The starting design was a 120-residue nanobody modelled against a DUF3599 domain-containing protein from Flavonifractor. It lay across the target's strands, making contact through all three CDRs and part of its framework. Structures and changes in binding were all computed, not measured.

Target sequence: MNRTLLGTMLRRYGQSVTVTDCDGGQTDTRAFVQPILERGETDLQVHPTPLGTRRGDRYLYLGAAEVPLRAGDRVEGLGLTFRVQTAQPIPVGDAISHWWAILRVKGETEP

Starting sequence: QVQLQESGGGSVQAGGSLRLSCVASGSTSGIVITDWYRQAPGKQRELVAGISNNGNTIYGDFVKGRFTISRDNAKNTVYLQMDSLKPEDTAVYYCAALVPVTPIQVDDYWGHGTQVTVSS

This is the structural model for those sequences.
Amino acid sequence: MNRTLLGTMLRRYGQSVTVTDCDGGQTDTRAFVQPILERGETDLQVHPTPLGTRRGDRYLYLGAAEVPLRAGDRVEGLGLTFRVQTAQPIPVGDAISHWWAILRVKGETEP
Amino acid sequence: QVQLQESGGGSVQAGGSLRLSCVASGSTSGIVITDWYRQAPGKQRELVAGISNNGNTIYGDFVKGRFTISRDNAKNTVYLQMDSLKPEDTAVYYCAALVPVTPIQVDDYWGHGTQVTVSS
């Protein structure tokens, strides 16, 4: 199954995270978590103001198929606490390969 | 490509209301999240509200129930209803949309912003 190959990649290259669901249930897992960098054309990229700068408040999450995510779940990792803004399972054939999600930093300490 | 256009900004007295609109055009079916951000002079940009393609919403802590984000899919428009406005809400408000491109790549698109000014 392709899940075994992805599981190996998550173990080698992913980060340790804790997922807390709405009932308070916690699951420790490995996931690929990275900030979303600006891509494509926007007027914000050409603004002379700080609006062309990303604060890292949006993160991409790719995680193990066996750890489902729902909007509103909490993810802790990278020294940060996140909320899941949206999540969806990614199928390959008849099985879920992984979970794909957009995380939002929660409780980030402002300078 | 996605283009976003904000409208509905303007000047209003404290306690008043405004409704911002963000109209998306182009290849809009791939949008998974649409957010409103704001930035006042000398301050960092901050999230105001966001809405996902399945209707889930989030709000910045400062909103405290005063703003409501909503979407009209028929018009490809996301709204921000702002009630009980305060002078500290004065800022340029920006619409942003996220579109997945590959399993590990997400593009974002930003509008030009609309000014909101709240006088005491």
């Amino acid at each position: 199954m392709n899940r075994t190959l992805l599981g190996t990649m998550l173990r080698r290259y992913g980060q340790s995270v804790t997922v807390t669901d709405c009932d308070g249930g916690q699951t420790d897992t490995r996931a690929f978590v990275q900030p979303i960098l600006e891509r494509g054309e926007t007027d914000l990229q050409v603004h002379p103001t700080p609006l062309g700068t990303r604060r890292g408040d949006r993160y991409l999450y790719l995680g193990a198929a066996e750890v489902p995510l729902r909007a509103g779940d909490r993810v802790e990792g990278l020294g940060l606490t996140f909320r899941v803004q949206t999540a969806q399972p990614i199928p390959v054939g008849d099985a879920i390969s992984h979970w794909w999600a957009i995380l939002r930093v929660k409780g980030e300490t402002e300078p | 490509q996605v283009q976003l256009q904000e409208s509905g900004g303007g000047s209003v007295q404290a306690g008043g209301s405004l409704r911002l609109s963000c109209v998306a055009s182009g290849s809009t079916s791939g949008i998974v999240i649409t957010d409103w951000y704001r930035q006042a002079p000398g301050k960092q940009r901050e999230l105001v509200a966001g809405i996902s393609n399945n209707g889930n919403t989030i709000y910045g802590d400062f909103v405290k129930g005063r703003f409501t984000i909503s979407r009209d899919n028929a018009k490809n428009t996301v709204y921000l209803q702002m009630d009980s406005l305060k002078p500290e809400d004065t800022a340029v408000y920006y619409c942003a949309a996220l579109v997945p491109v590959t399993p590990i790549q997400v593009d974002d698109y930003w509008g030009h912003g609309t000014q909101v000014t709240v006088s005491s």

Numbering is sequential along each chain. Binder Asp35 and Asp108 formed salt bridges with target Arg104 and Arg58, respectively, while binder Leu98 rested against target Ile36, Arg58 and Ile102. Each candidate was derived from, and compared with, the best design so far, termed the parent sequence.

The first candidate, Asn56→Phe with Asp107→Gln, gave a predicted gain and became the parent sequence. In CDR2, Asn56 had only grazed target Ala71 and Gln85, whereas the broad phenylalanine ring lay against both and against Gly72. CDR3 position 107 kept its contact with target Arg39. Added packing was a plausible cause, but the pose also shifted, and neither mutation was tested alone.

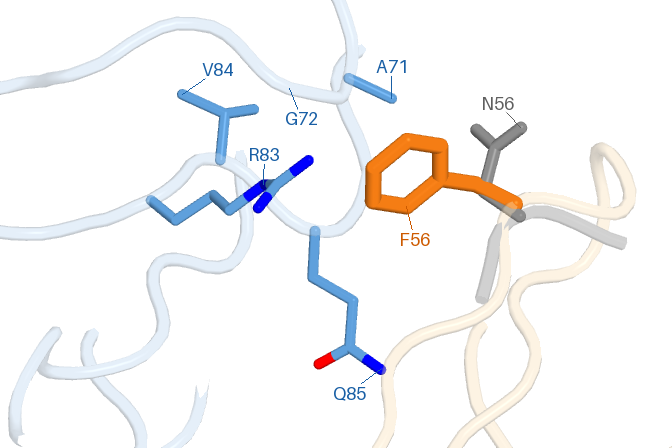
Asn56→Phe near target Ala71, Gly72 and Gln85, with the old side chain gray, the new one orange and target residues blue. In every panel, a dashed line is a polar contact in that particular model; some don't hold up in repeat predictions, and the text doesn't count them.

Combining Asp35→Ser, Gly50→Phe, Ile51→Lys and Leu98→Lys caused a large predicted loss. No reliable pose emerged, so any explanation rested on the parent's contacts. Serine could not replace the salt bridge from CDR1 to target Arg104, and Lys98 would have brought positive charge close to target Arg58.

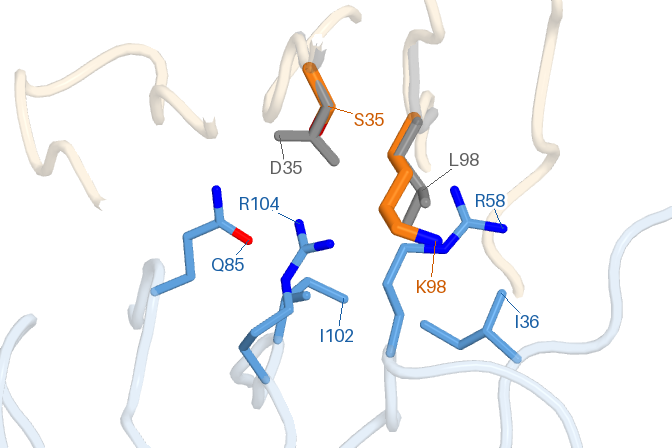
Leu98→Lys and Asp35→Ser overlaid on the parent pose, with target Ile36, Arg58, Ile102 and Arg104.

With Asp35→Asn, Ser52→His, Tyr59→Gln and Pro103→Met, predicted affinity was much lower. The complex could not be modelled with confidence. Positions 52, 59 and 103 had contributed little contact, making the lost charge opposite target Arg104 a reasonable, though unproven, suspect.

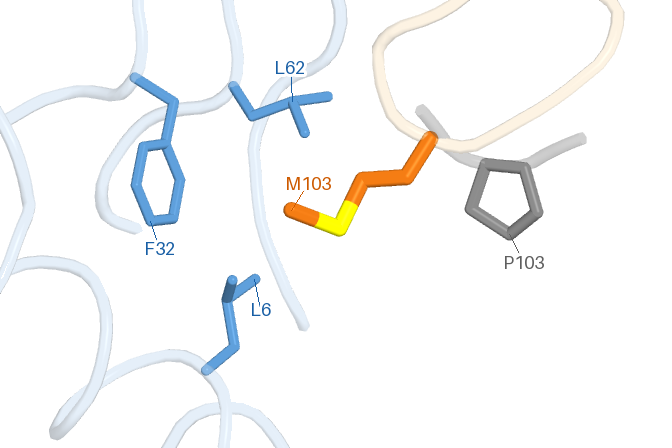
Pro103→Met overlaid on the parent pose, with target Leu6, Phe32 and Leu62.

A candidate bearing Gly50→Trp, Ser52→Leu, Tyr59→Arg and Pro100→Ile came out far behind in the prediction. Its placement was uncertain. Binder Gly50 and Ser52 had both brushed target Gln85, and larger side chains may have crowded that part of CDR2.

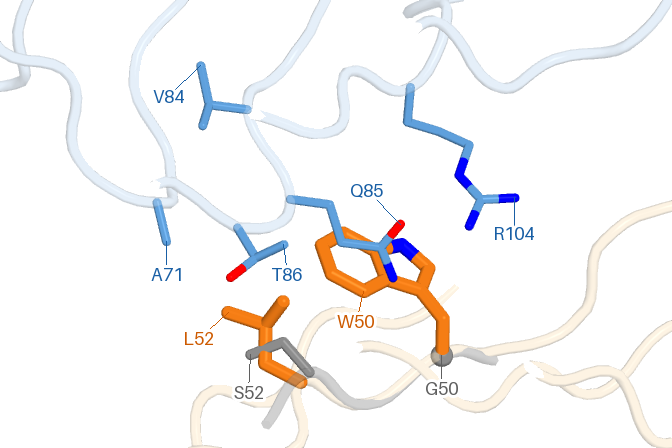
Gly50→Trp and Ser52→Leu overlaid on the parent pose, with target Gln85, Thr86 and Arg104.

Together, Gly50→Ala, Tyr59→Phe, Val106→Leu and Asp108→Phe were predicted to weaken binding greatly. No dependable binding mode was found. In CDR3, Asp108 had paired with target Arg58 and hydrogen-bonded to the backbone of target Arg39, roles a phenyl ring could not fill, although the other mutations may also have contributed.

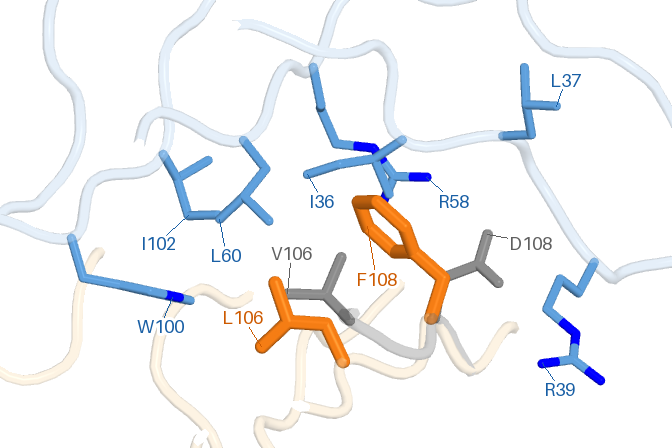
Asp108→Phe and Val106→Leu overlaid on the parent pose, with target Ile36, Arg39, Arg58 and Trp100.

Pro100→Lys alone was predicted to be helpful and was carried forward. The CDR3 proline had simply leaned on target Trp100. Lysine kept that contact and added a hydrogen bond to target Gln88, suggesting that a long chain with a polar tip suited the site. Binder Pro103 also gained a backbone hydrogen bond to target His98, although Asp35 lost its hydrogen bond to target Gln85.

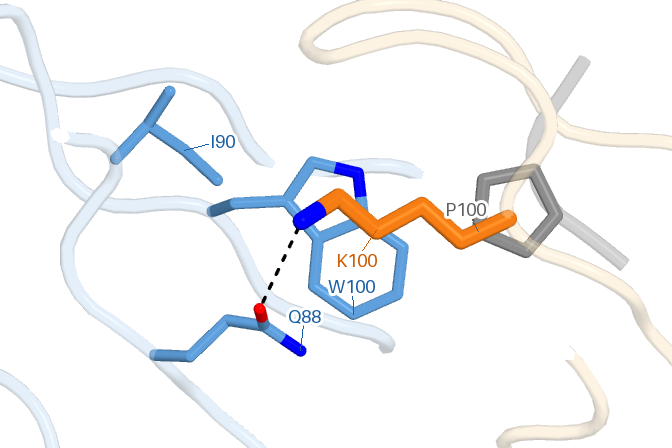
Pro100→Lys with target Gln88, Ile90 and Trp100.

The set Ile33→Asp, Ile58→Gln, Leu98→Pro and Lys100→Arg produced a steep predicted loss. The nanobody adopted a different pose, in which Asp33 paired with target Lys106 and Arg100 sat near the like-charged target Arg70. Binder positions 33 and 58 no longer covered target Gln85, and position 98 had left target Ile36 and Ile102. The new polar contacts apparently did not make up for this packing.

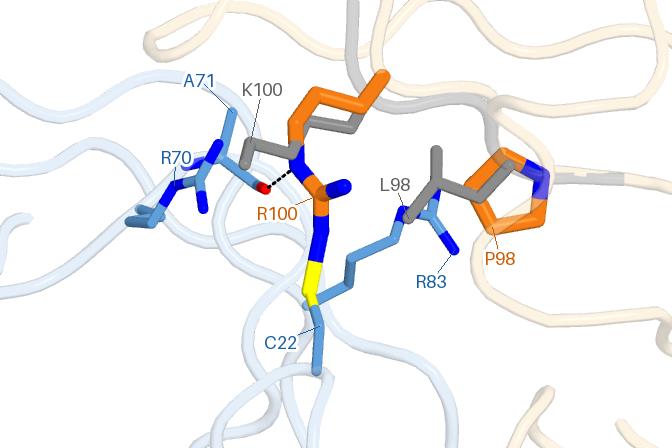
Lys100→Arg and Leu98→Pro, with the parent overlaid on the new pose, near target Arg70, Ala71 and Arg83.

Predicted affinity was lower for Ile33→Leu, Asp35→Ser, Pro103→Ala and Asp108→Trp. In another altered pose, Trp108 settled against target Leu6, Phe32 and Leu62, while Ser35 and Ala103 made no stable contact. The aspartate salt bridges to target Arg58 and Arg104 were gone, which probably outweighed the new hydrophobic contact.

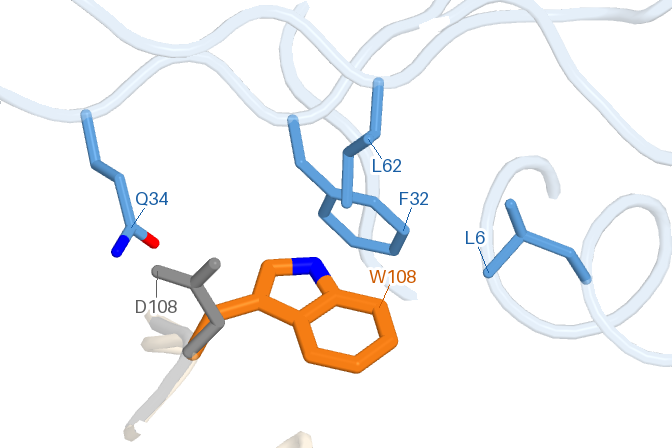
Asp108→Trp, with the parent overlaid on the new pose, near target Leu6, Phe32, Gln34 and Leu62.

Ser29→Gly, Ile58→Asn, Lys100→Glu and Ile104→Phe were jointly predicted to be harmless, with no clear advantage, and were not retained. Binder Asn58 loosened its contact with target Gln85 and Arg104, while Phe104 kept target Leu62 and added His98, so opposing effects may have cancelled. Like lysine, Glu100 hydrogen-bonded to target Gln88 and touched Trp100, implying that reach and polarity mattered more there than the sign of the charge.

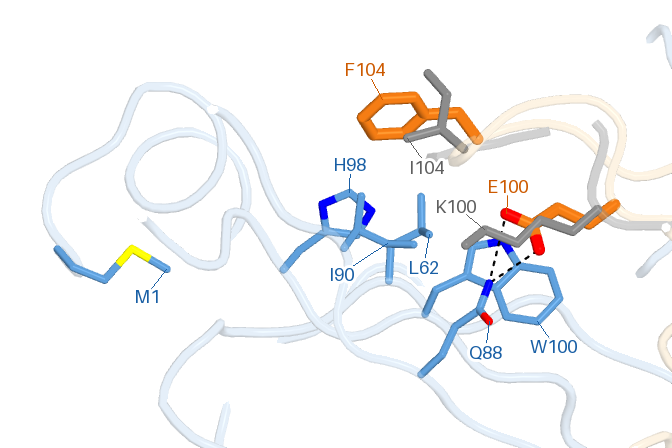
Lys100→Glu and Ile104→Phe with target Leu62, Gln88, His98 and Trp100.

The pair Ile51→Val and Ser52→Leu was predicted to be very harmful. No credible pose was obtained. Ser52 had by then been resting on target Gln85, and a bulky nonpolar replacement may have fitted poorly, but its effect could not be separated from that of Val51.

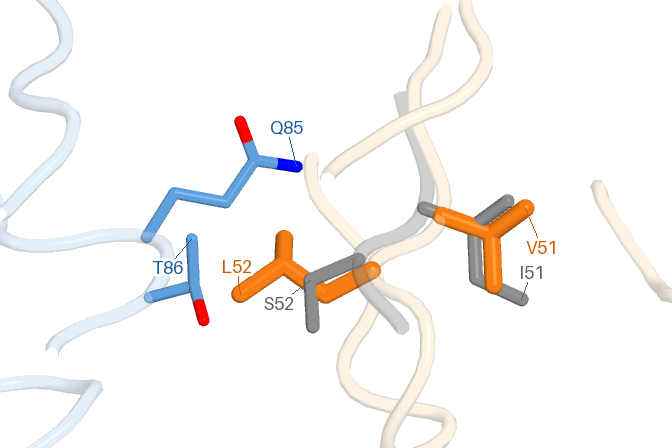
Ser52→Leu and Ile51→Val overlaid on the parent pose, with target Gln85 and Thr86.

Ser52→Asp was predicted to strengthen binding and entered the parent sequence. Where serine had touched target Gln85, aspartate lay against target Thr86 and hydrogen-bonded to it, as binder Asn53 ceased to do so. Binder Phe56 also gained a backbone hydrogen bond to target Gln85. A compact acceptor thus appeared to suit this polar stretch of strand.

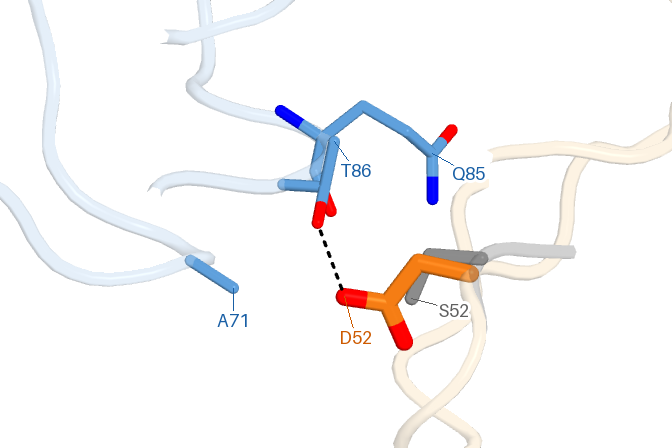
Ser52→Asp with target Ala71, Gln85 and Thr86.

The candidate with Val32→Glu, Ile33→Val, Thr102→Phe and Gln105→Asp came out ahead in the prediction, and all four mutations were kept. In CDR1, Glu32 preserved the contact with target Trp100 and added a hydrogen bond to Gln88, while Val33 touched target Ile102 as well as Gln85 and Thr86. In CDR3, Phe102 covered the nonpolar target residues Ile90 and Val92, where threonine had only skimmed Trp100. Previously unengaged, position 105 formed a backbone hydrogen bond to target Trp100. The benefit could not be assigned to any one mutation.

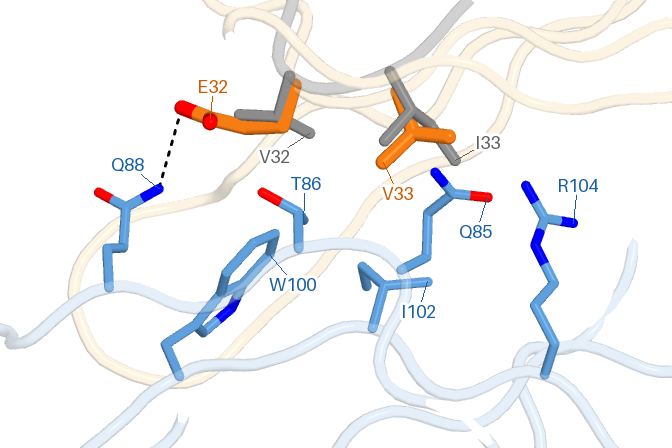
Ile33→Val and Val32→Glu with target Gln85, Thr86, Gln88, Trp100 and Ile102.

For Asp35→Glu, the predicted loss was large. Glutamate kept the salt bridge to target Arg104 and even reached Arg58, but binder Val33, Tyr37 and Ile58 lost packing against target Ile102, Asp57 and Arg83, respectively. The extra methylene may have disturbed the surrounding fit, indicating that length mattered as well as charge.

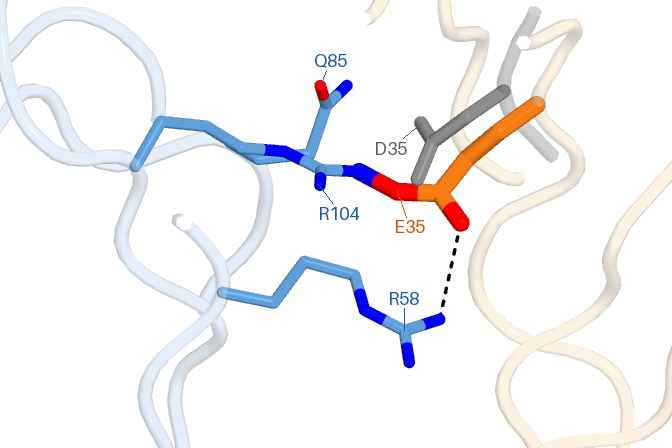
Asp35→Glu with target Arg58, Gln85 and Arg104.

Tyr109→Trp left predicted affinity about the same and was not adopted. The CDR3 tyrosine had rested on target Arg39, which tryptophan scarcely reached, suggesting that this contact contributed little.

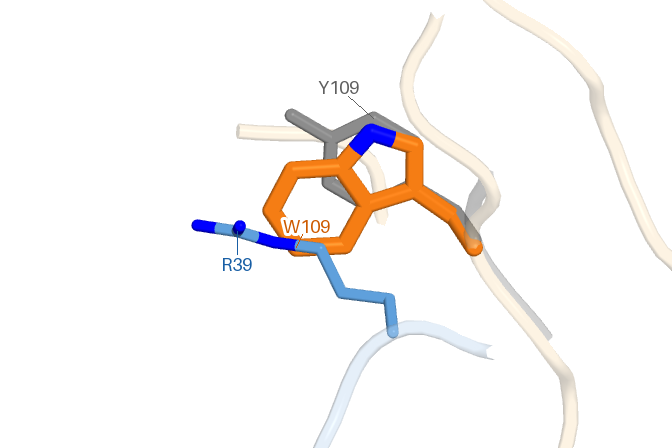
Tyr109→Trp with target Arg39.

Introducing Asp35→Ser, Gly50→Arg, Leu98→Tyr and Phe102→Glu sharply lowered predicted affinity. The pose was unresolved. Possible causes included the missing salt bridge to target Arg104, a new positive charge near that arginine, and a carboxylate replacing the ring over target Ile90 and Val92.

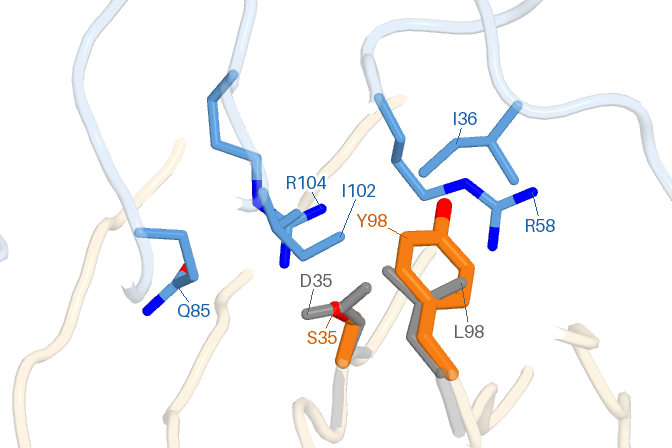
Leu98→Tyr and Asp35→Ser overlaid on the parent pose, with target Ile36, Arg58, Ile102 and Arg104.

Thr57→Ser was predicted to be neutral, and the parent sequence stood. Both residues made only glancing contact from CDR2 to target Gln85, consistent with a dispensable methyl group.

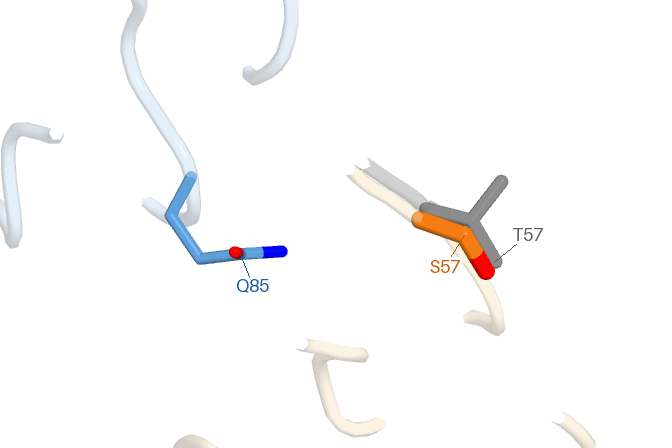
Thr57→Ser with target Gln85.

The best design overall carried Val32→Glu, Ile33→Val, Ser52→Asp, Asn56→Phe, Pro100→Lys, Thr102→Phe, Gln105→Asp and Asp107→Gln. It came out far ahead of the starting design in the prediction, with a confidently modelled interface.

Final sequence: QVQLQESGGGSVQAGGSLRLSCVASGSTSGIEVTDWYRQAPGKQRELVAGIDNNGFTIYGDFVKGRFTISRDNAKNTVYLQMDSLKPEDTAVYYCAALVKVFPIDVQDYWGHGTQVTVSS

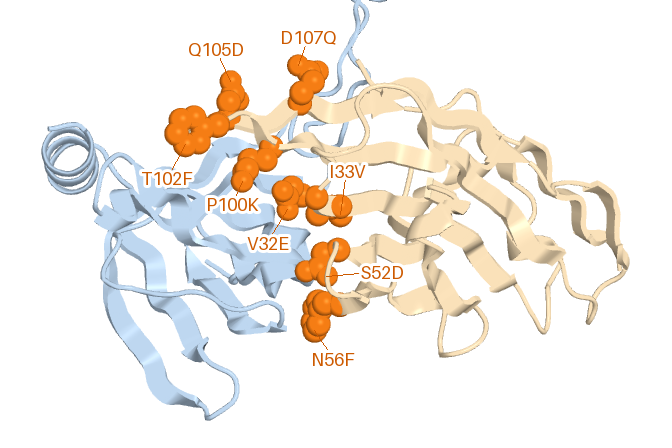
The final complex, with the target pale blue, the binder pale orange and side chains differing from the start as orange spheres.

Overall, the predictions favored aspartates at binder positions 35 and 108, facing target Arg104 and Arg58, surrounded by nonpolar packing. That packing came from Val33 and Ile58 around target Gln85, and from Leu98 and Val106 against target Ile36. The favored designs also placed aromatic rings at binder position 56, over target Ala71 and Gly72, and at 102, over target Ile90 and Val92, although neither was tested alone. Single mutations supported a compact acceptor at binder position 52 for target Thr86 and a long polar side chain at 100, lying along target Trp100 to reach Gln88. The clearest change to avoid was lengthening binder Asp35. Removing either anchoring aspartate, enlarging Gly50, replacing Leu98 or placing leucine or histidine at 52 also accompanied predicted losses, but only in combination with other mutations.